# Nanobody mutations at a tryptophan-bearing site on a glutaredoxin domain protein

A tryptophan set in a loop among acidic side chains was the most distinctive residue of the site examined here. The target was a glutaredoxin domain-containing protein from Methanomicrobiales, possibly a single domain of it, and the binder was a nanobody.

Target sequence: MAEVIVYSQKEHPQCEELKGVLREQGVSYREINIHNPEAVIALKEQGCTALEPPVISVRSGNRIQNVLTNDDLFWDGTLIREAVLDLAGKTSSVIT

Starting nanobody: EVQLVESGGGLVQAGGSLRLSCVASGITISNNRLAWYRQPPGNERDWVATIIKGSTYYADSVKGRFTVSRDNAKNTLYLQMNSLEPEDTATYYCWDKDNKIWGQGTLVTVSS

Here is the predicted structure of the unmutated complex.
């Protein structure tokens, strides 16, 4: 069973924006503080050396299947909503 | 020298189509995170579309009308724009996020 994980930080506007998109679309997710040692280790294993929140991933069992970092998600201050939904297993380009 | 050069802009009537090209030189863009942006006259630059690892994503305002694609053999990023509306009028820029390089822009004018 694939699990959506959000690596976040308290009082962080971009983290709130990402979580807002997930809630709006009814996506269940688990939230982990990005500075948690286990989160740091997991992200480093995926090649994420700059830990700027938020980071969103999908994991099946102990294997992380896909990761989008802050830099992947926010393009000139704009959250790429379709990328979030695509990672969460929703098709955003064809809703019809 | 490293640069991105857009082309294909011009004047088109509402309902029309254009295809923009962004040719890269001095770098290879085949695996890069790439985007199209646009800057309407007198306004800030807005995100239009992004390609990340073969997946494509679009702003709500262009979804279903615009298509981004990449031809790795030609080192070129494309934007196919269909069903153009006057509010699509802007200077269009390509951007390579990995190399942090902007193109110089190509003007698209959509008349009513």
């Amino acid at each position: 069973m694939a699990e959506v994980i959000v690596y976040s930080q308290k009082e962080h506007p971009q983290c709130e924006e990402l979580k807002g998109v997930l809630r709006e679309q009814g996506v269940s997710y688990r939230e982990i503080n990005i500075h948690n040692p286990e989160a740091v280790i997991a992200l480093k294993e995926q090649g994420c050396t700059a830990l700027e929140p938020p980071v969103i991933s999908v994991r099946s069992g102990n294997r992380i299947q896909n990761v989008l970092t802050n830099d992947d998600l926010f393009w000139d201050g704009t959250l790429i909503r379709e990328a979030v939904l695509d990672l969460a297993g929703k098709t955003s380009s064809v809703i019809t | 020298e490293v640069q991105l050069v857009e082309s294909g802009g011009g004047l088109v009537q509402a309902g029309g189509s254009l295809r923009l090209s962004c040719v890269a030189s001095g770098i290879t863009i085949s695996n890069n995170r790439l985007a199209w942006y646009r800057q309407p006259p007198g306004n800030e630059r807005d995100w239009v579309a992004t390609i990340i690892k073969g997946s494509t994503y679009y702003a709500d305002s262009v979804k279903g009308r615009f298509t981004v694609s990449r031809d790795n053999a030609k080192n070129t990023l494309y934007l196919q724009m269909n069903s153009l509306e006057p509010e699509d009028t802007a200077t269009y820029y390509c951007w390579d996020k990995d190399n942090k390089i902007w193109g110089q822009g190509t003007l698209v004018t959509v008349s009513s």

All structures and effects on binding described here came from computational prediction, and none was measured in a laboratory. Each variant was made from, and compared with, the best design so far, termed the incumbent. Residues, including that tryptophan, Trp75, were numbered sequentially along each chain, without an antibody scheme.

## A35T and Y58H

Combining A35T in CDR1 with Y58H in CDR2 lowered predicted affinity. One mutation added a branched, polar side chain, and the other shortened an aromatic one. Neither the starting nanobody nor the variant could be placed reliably on the target, so no contact explained the loss.

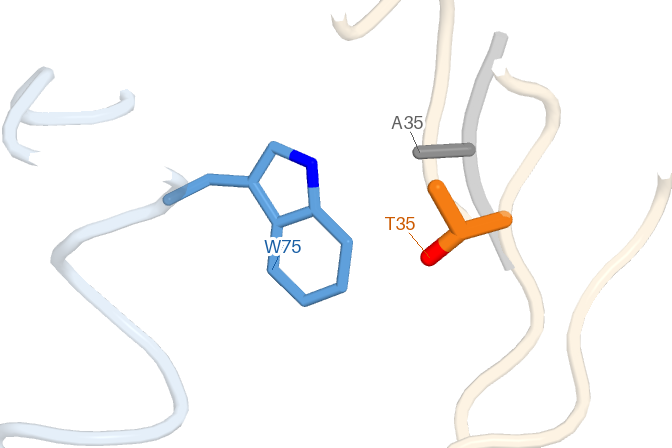
A35T is shown with target Trp75, the old side chain in gray, the new one in orange and the target residue in blue. Throughout, dashed lines are the polar contacts of just the one model drawn; the text follows the consensus of the predictions, so the two can differ.

## Y57I

The CDR2 mutation Y57I gave a poorer predicted binder. Isoleucine remained hydrophobic but lacked tyrosine's ring and hydroxyl. Either might have mattered, although the binding geometry was too uncertain to tell.

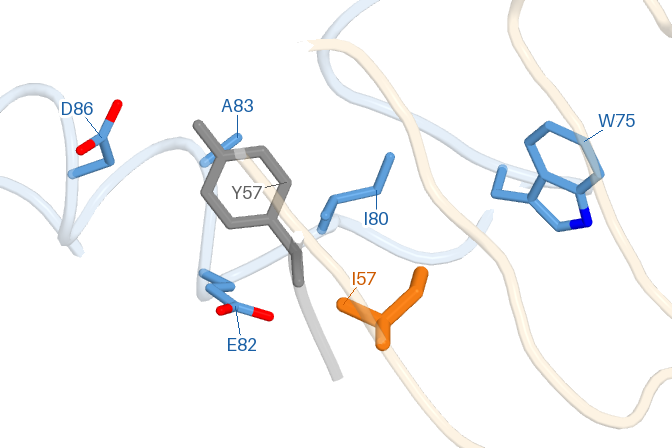
Y57I is shown with target Trp75, Ile80, Glu82, Ala83 and Asp86.

## T50M and K97W

Together, T50M in CDR2 and K97W in CDR3 were computed to be unfavorable. Both added hydrophobic bulk, and the second removed a positive charge. The complex remained ill-defined, and neither mutation could be singled out.

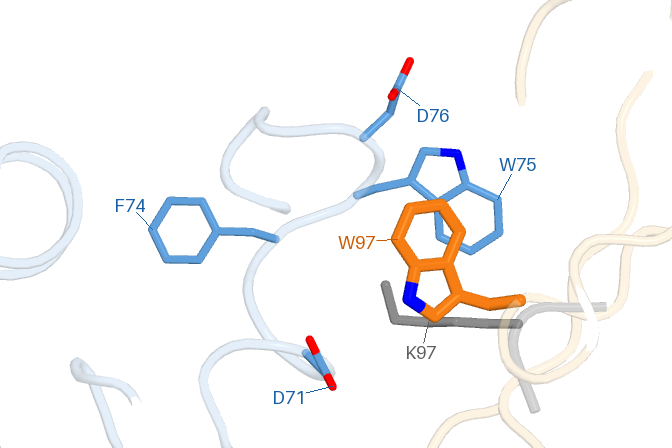
K97W is shown with target Asp71, Phe74, Trp75 and Asp76.

## S55Q and K97E

Predicted affinity was lower with S55Q in CDR2 and K97E in CDR3. Reversing the lysine's charge might suit an acidic target poorly, but that inference had no dependable structure behind it, and the longer glutamine could also have contributed.

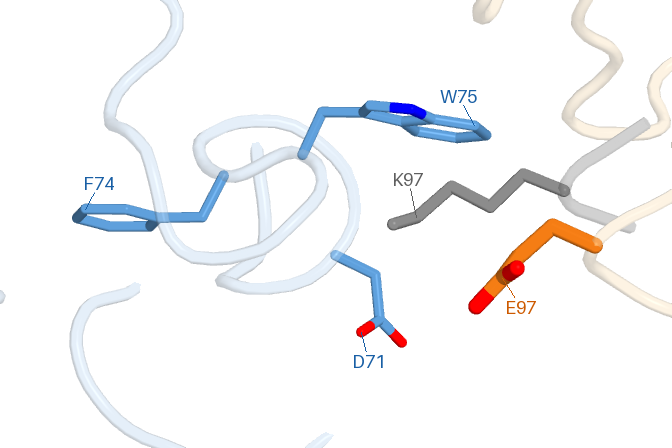
K97E is shown with target Asp71, Phe74 and Trp75.

## R33N

R33N in CDR1 left predicted affinity about the same. Exchanging a long, cationic side chain for a short amide did not settle how the nanobody docked, and Arg33 was retained.

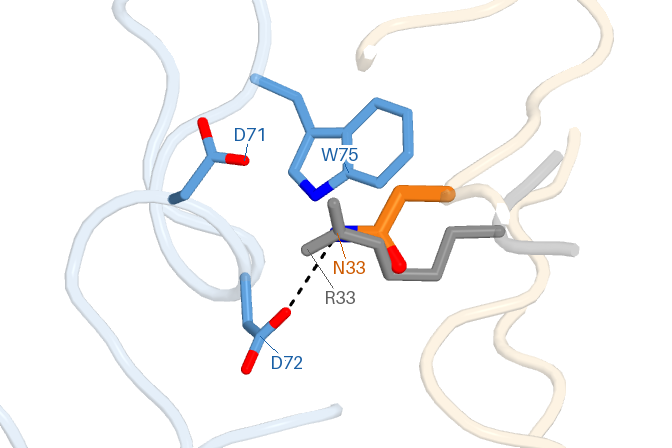
R33N is shown with target Asp71, Asp72 and Trp75.

## L34M and K97S

The pairing of L34M in CDR1 with K97S in CDR3 was computed to be roughly neutral and was not kept. Both might have been tolerated, or the conservative methionine might have offset the loss of lysine. No trustworthy contacts were available to distinguish these readings.

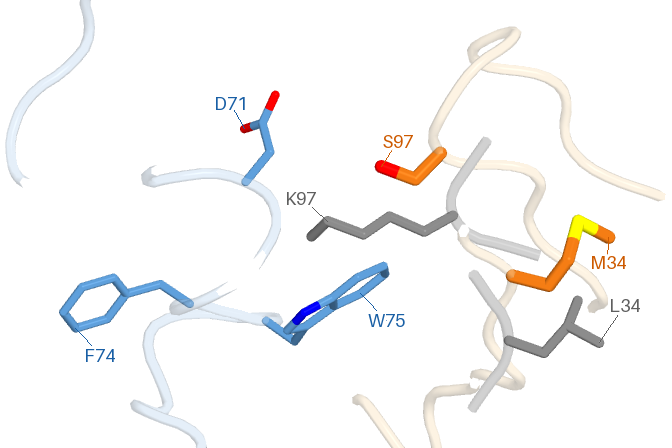
K97S and L34M are shown with target Asp71, Phe74 and Trp75.

## K97N

On its own, K97N was expected to reduce affinity. This suggested that lysine's charge or reach served CDR3 better than a short, neutral amide, although the nanobody's placement was still doubtful.

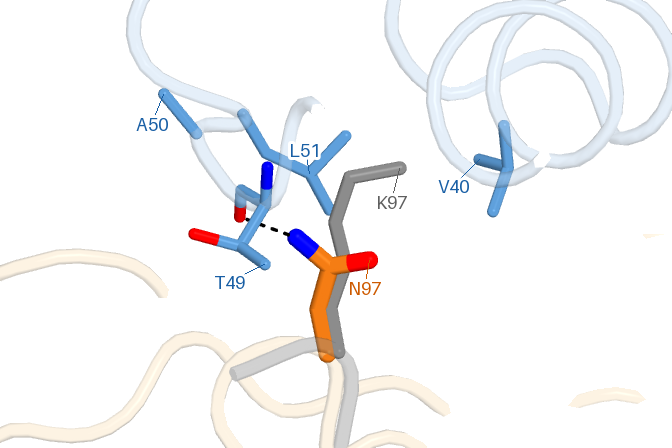
K97N is shown with target Val40, Thr49, Ala50 and Leu51, the old binder superimposed on the new pose.

## A35S and Y57F

The variant carrying A35S and Y57F was a poorer predicted binder, leaving the starting nanobody as the incumbent. CDR1 gained a hydroxyl while CDR2 lost one, and without a credible model of the complex the cause remained open.

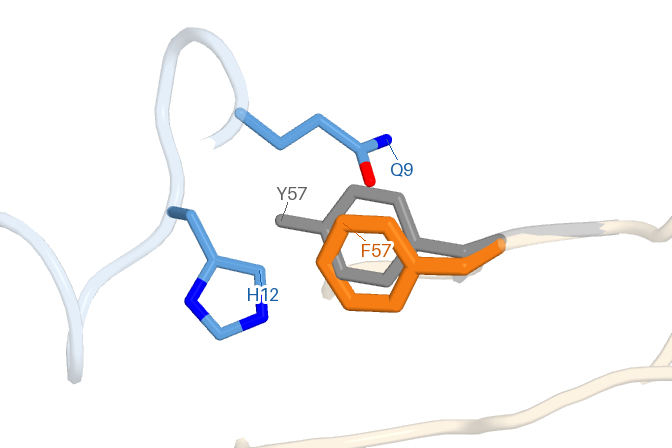
Y57F is shown with target Gln9 and His12, the old binder superimposed on the new pose.

## S55R

S55R in CDR2 raised predicted affinity, and the variant became the incumbent. Unlike its parent, it adopted a well-defined position on the target. Arg55 lay against target Asp86 and Ser93, forming a salt bridge with the helical aspartate and a hydrogen bond to the serine's backbone. Arginine's length and positive charge plausibly supplied an anchor that serine could not. The glutamine tried earlier also lacked that charge, though its effect was confounded with K97E.

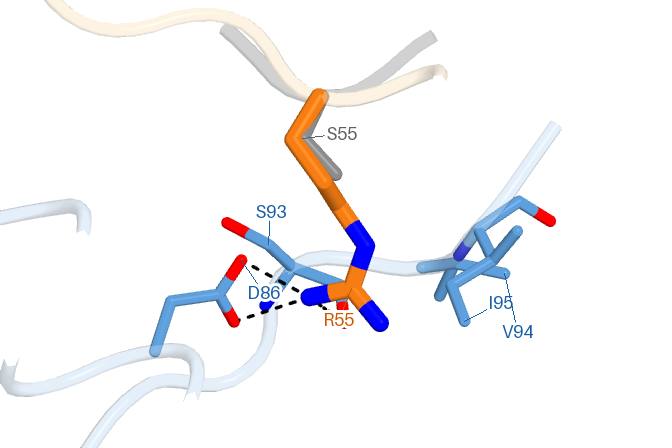
S55R is shown with target Asp86, Ser93, Val94 and Ile95.

## L34M and K53H

L34M in CDR1 with K53H in CDR2 was computed to be favorable, and both were carried forward. Binder residue 34 only grazed target Trp75, whether leucine or methionine. Lys53 had made a hydrogen bond to the backbone of target Val67 and a salt bridge with Asp72, whereas His53 merely brushed target Leu68 and Asp72. These diminished contacts did not explain the gain, and neither mutation was tested alone.

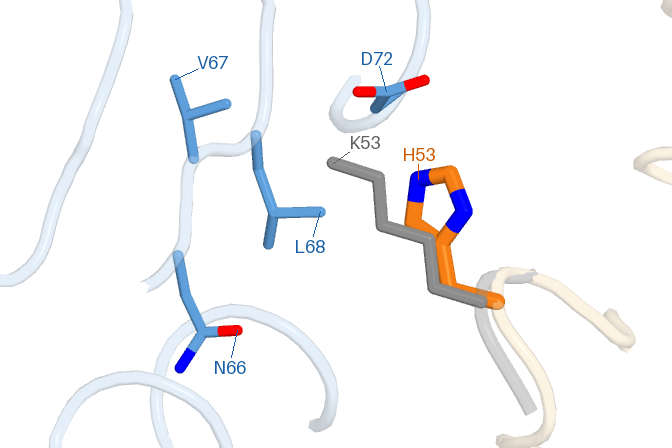
K53H is shown with target Asn66, Val67, Leu68 and Asp72.

## T56N and Y58A

Introducing T56N and Y58A into CDR2 lowered predicted affinity. Thr56 had lightly touched target Ser93, while Asn56 found no consistent partner. The backbone hydrogen bond from Tyr58 to target Glu82 gave way to a marginal contact by alanine, and framework Arg45 lost its salt bridge with target Asp76. Since alanine retains the same backbone groups, these losses hinted at a shift in how the nanobody sat.

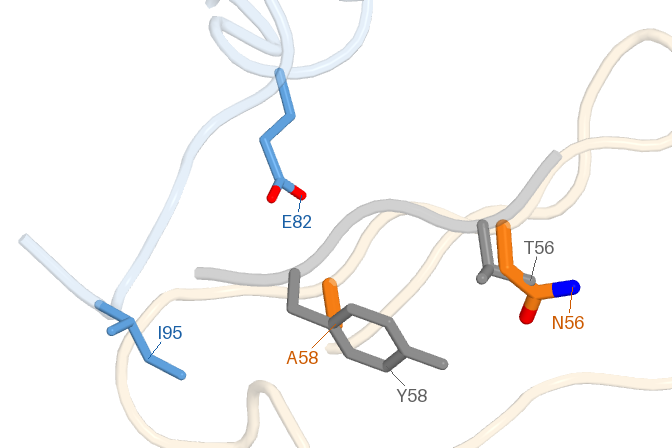
T56N and Y58A are shown with target Glu82 and Ile95.

## R55T

R55T produced a far poorer predicted binder. In the incumbent, Arg55 rested against target Asp86, Ser93 and Ile95 and paired with the aspartate's charge. With threonine, the complex was no longer reliably defined. Threonine is short and neutral, like the original serine, which strengthened the inference that this position needed reach, positive charge or both.

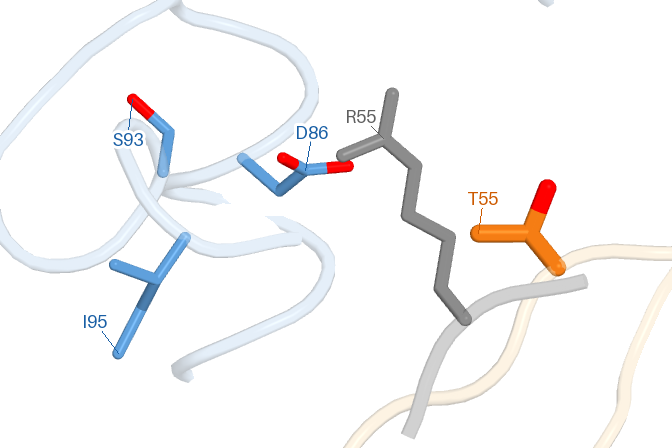
R55T is shown with target Asp86, Ser93 and Ile95.

## Y57W and K97L

Y57W combined with K97L was expected to reduce affinity sharply. Tyr57 had nestled among target Ile80, Glu82, Ala83, Asp86 and Ser93, hydrogen bonding to Asp86. Lys97 had contacted target Asp71 and Trp75, with a salt bridge to Asp71 and hydrogen bonds to the backbones of Asp71 and Phe74. The variant had no dependable binding geometry.

Leucine cannot reproduce lysine's polar bonds, and tryptophan may have fitted the tyrosine's space badly. Either could account for the loss, though the earlier neutral variant containing K97S cautioned against treating lysine as essential in every background.

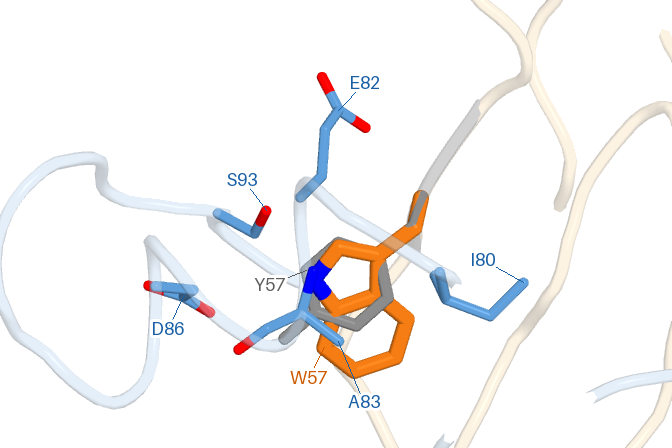
Y57W is shown with target Ile80, Glu82, Ala83, Asp86 and Ser93, the variant superimposed on the earlier design's pose.

## G54R and Y58M

With G54R and Y58M in CDR2, predicted affinity was much lower. Gly54 had skimmed target Ile95 and the backbone of Tyr58 had bonded to target Glu82, but the variant could not be positioned with confidence. Glycine permits tight turns and close approach, so arginine may have distorted or crowded the loop. Alternatively, the tyrosine may have mattered, since every variant replacing it fared worse, always alongside a second mutation.

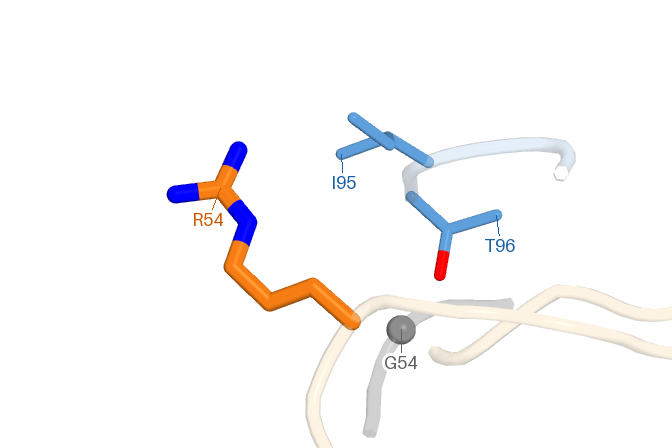
G54R is shown with target Ile95 and Thr96.

## M34R

M34R in CDR1 was computed to be strongly unfavorable. Both side chains made only glancing contact with target Trp75, so the interface offered no explanation. This position usually points into a nanobody's core, where leucine or methionine would fit but a buried charge could disturb the binding loops.

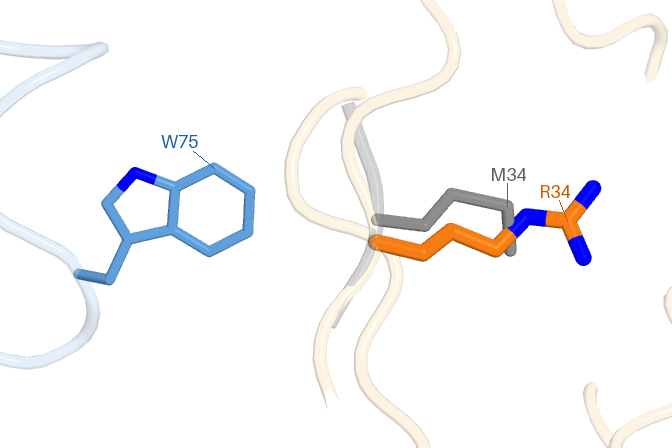
M34R is shown with target Trp75.

## T50V and T56L

The CDR2 mutations T50V and T56L were expected to enhance affinity greatly, and both were kept. Thr50 had packed against target Trp75, and Val50, with a methyl in place of the hydroxyl, engaged both Trp75 and Ile80. Where Thr56 had scarcely reached target Ser93, Leu56 lay against Val94 and Thr96 and formed a main-chain hydrogen bond with Val94.

Elsewhere, binder Trp47 gained contact with target Glu82, and His53 now packed against and hydrogen bonded to target Asp72. Binder Tyr57 lost its contact with target Ile80, while target Glu82 lost both the Tyr58 backbone bond and its contact with binder Lys63. Better nonpolar packing and backbone pairing probably outweighed these losses, but the two mutations' shares could not be separated.

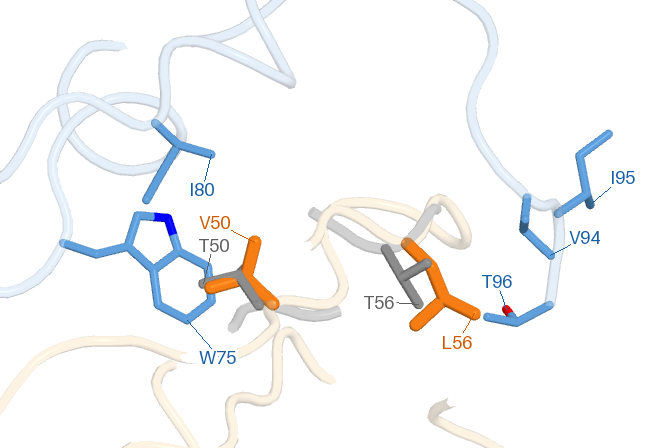
T56L and T50V are shown with target Trp75, Ile80, Val94, Ile95 and Thr96.

## The design carrying L34M, T50V, K53H, S55R and T56L

The best design overall combined these five mutations. It was a far better predicted binder than the starting nanobody, and its interface was modelled with confidence.

Final sequence: EVQLVESGGGLVQAGGSLRLSCVASGITISNNRMAWYRQPPGNERDWVAVIIHGRLYYADSVKGRFTVSRDNAKNTLYLQMNSLEPEDTATYYCWDKDNKIWGQGTLVTVSS

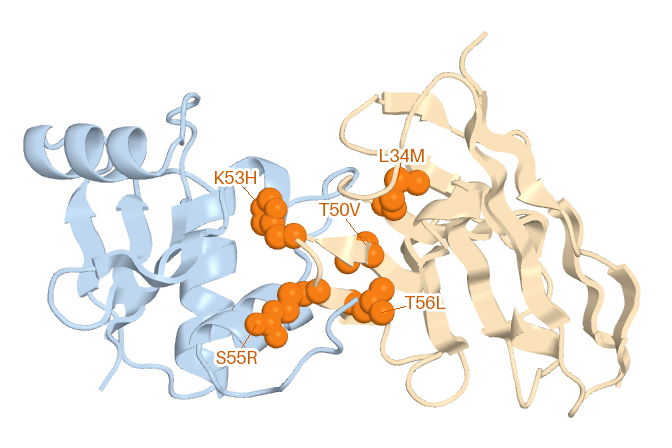
The whole final complex is shown with the target in pale blue, the binder in pale orange and the side chains that differ from the start as orange spheres.

## What the predictions favored against this target

The predictions favored a hydrophobic surround for target Trp75, with polar partners for the nearby acids. Binder Ala35, Val50, Ile52 and Trp95 gathered around the tryptophan, joined by Arg33 and Lys97. Both of these basic residues formed salt bridges with target Asp71, and Arg33 also paired with Asp72, to which binder His53 hydrogen bonded. In the framework, Tyr37 and Arg45 met target Asp76, and Trp47 covered target Thr78, Ile80 and Glu82. Several of these positions were never varied, and R33N was about neutral in the starting background, so contact alone did not establish necessity.

Along the target's helix and C-terminal stretch, CDR2 carried the interface. The preferred binder residues were glycine at 54 and leucine at 56, whose backbones paired with target Thr96 and Val94, arginine at 55, and tyrosine at 57, hydrogen bonded to target Asp86. The long, basic Arg55 had the clearest support from single mutations, although in the final model it engaged target Ser93 and Ile95 without its earlier salt bridge.

The predictions argued most directly against a short, neutral side chain at binder position 55 and against arginine in place of a hydrophobic residue at 34. They also disfavored replacing Tyr57 and, in most variants, Lys97. Evidence from paired mutations alone suggested leaving Gly54 and Tyr58 intact.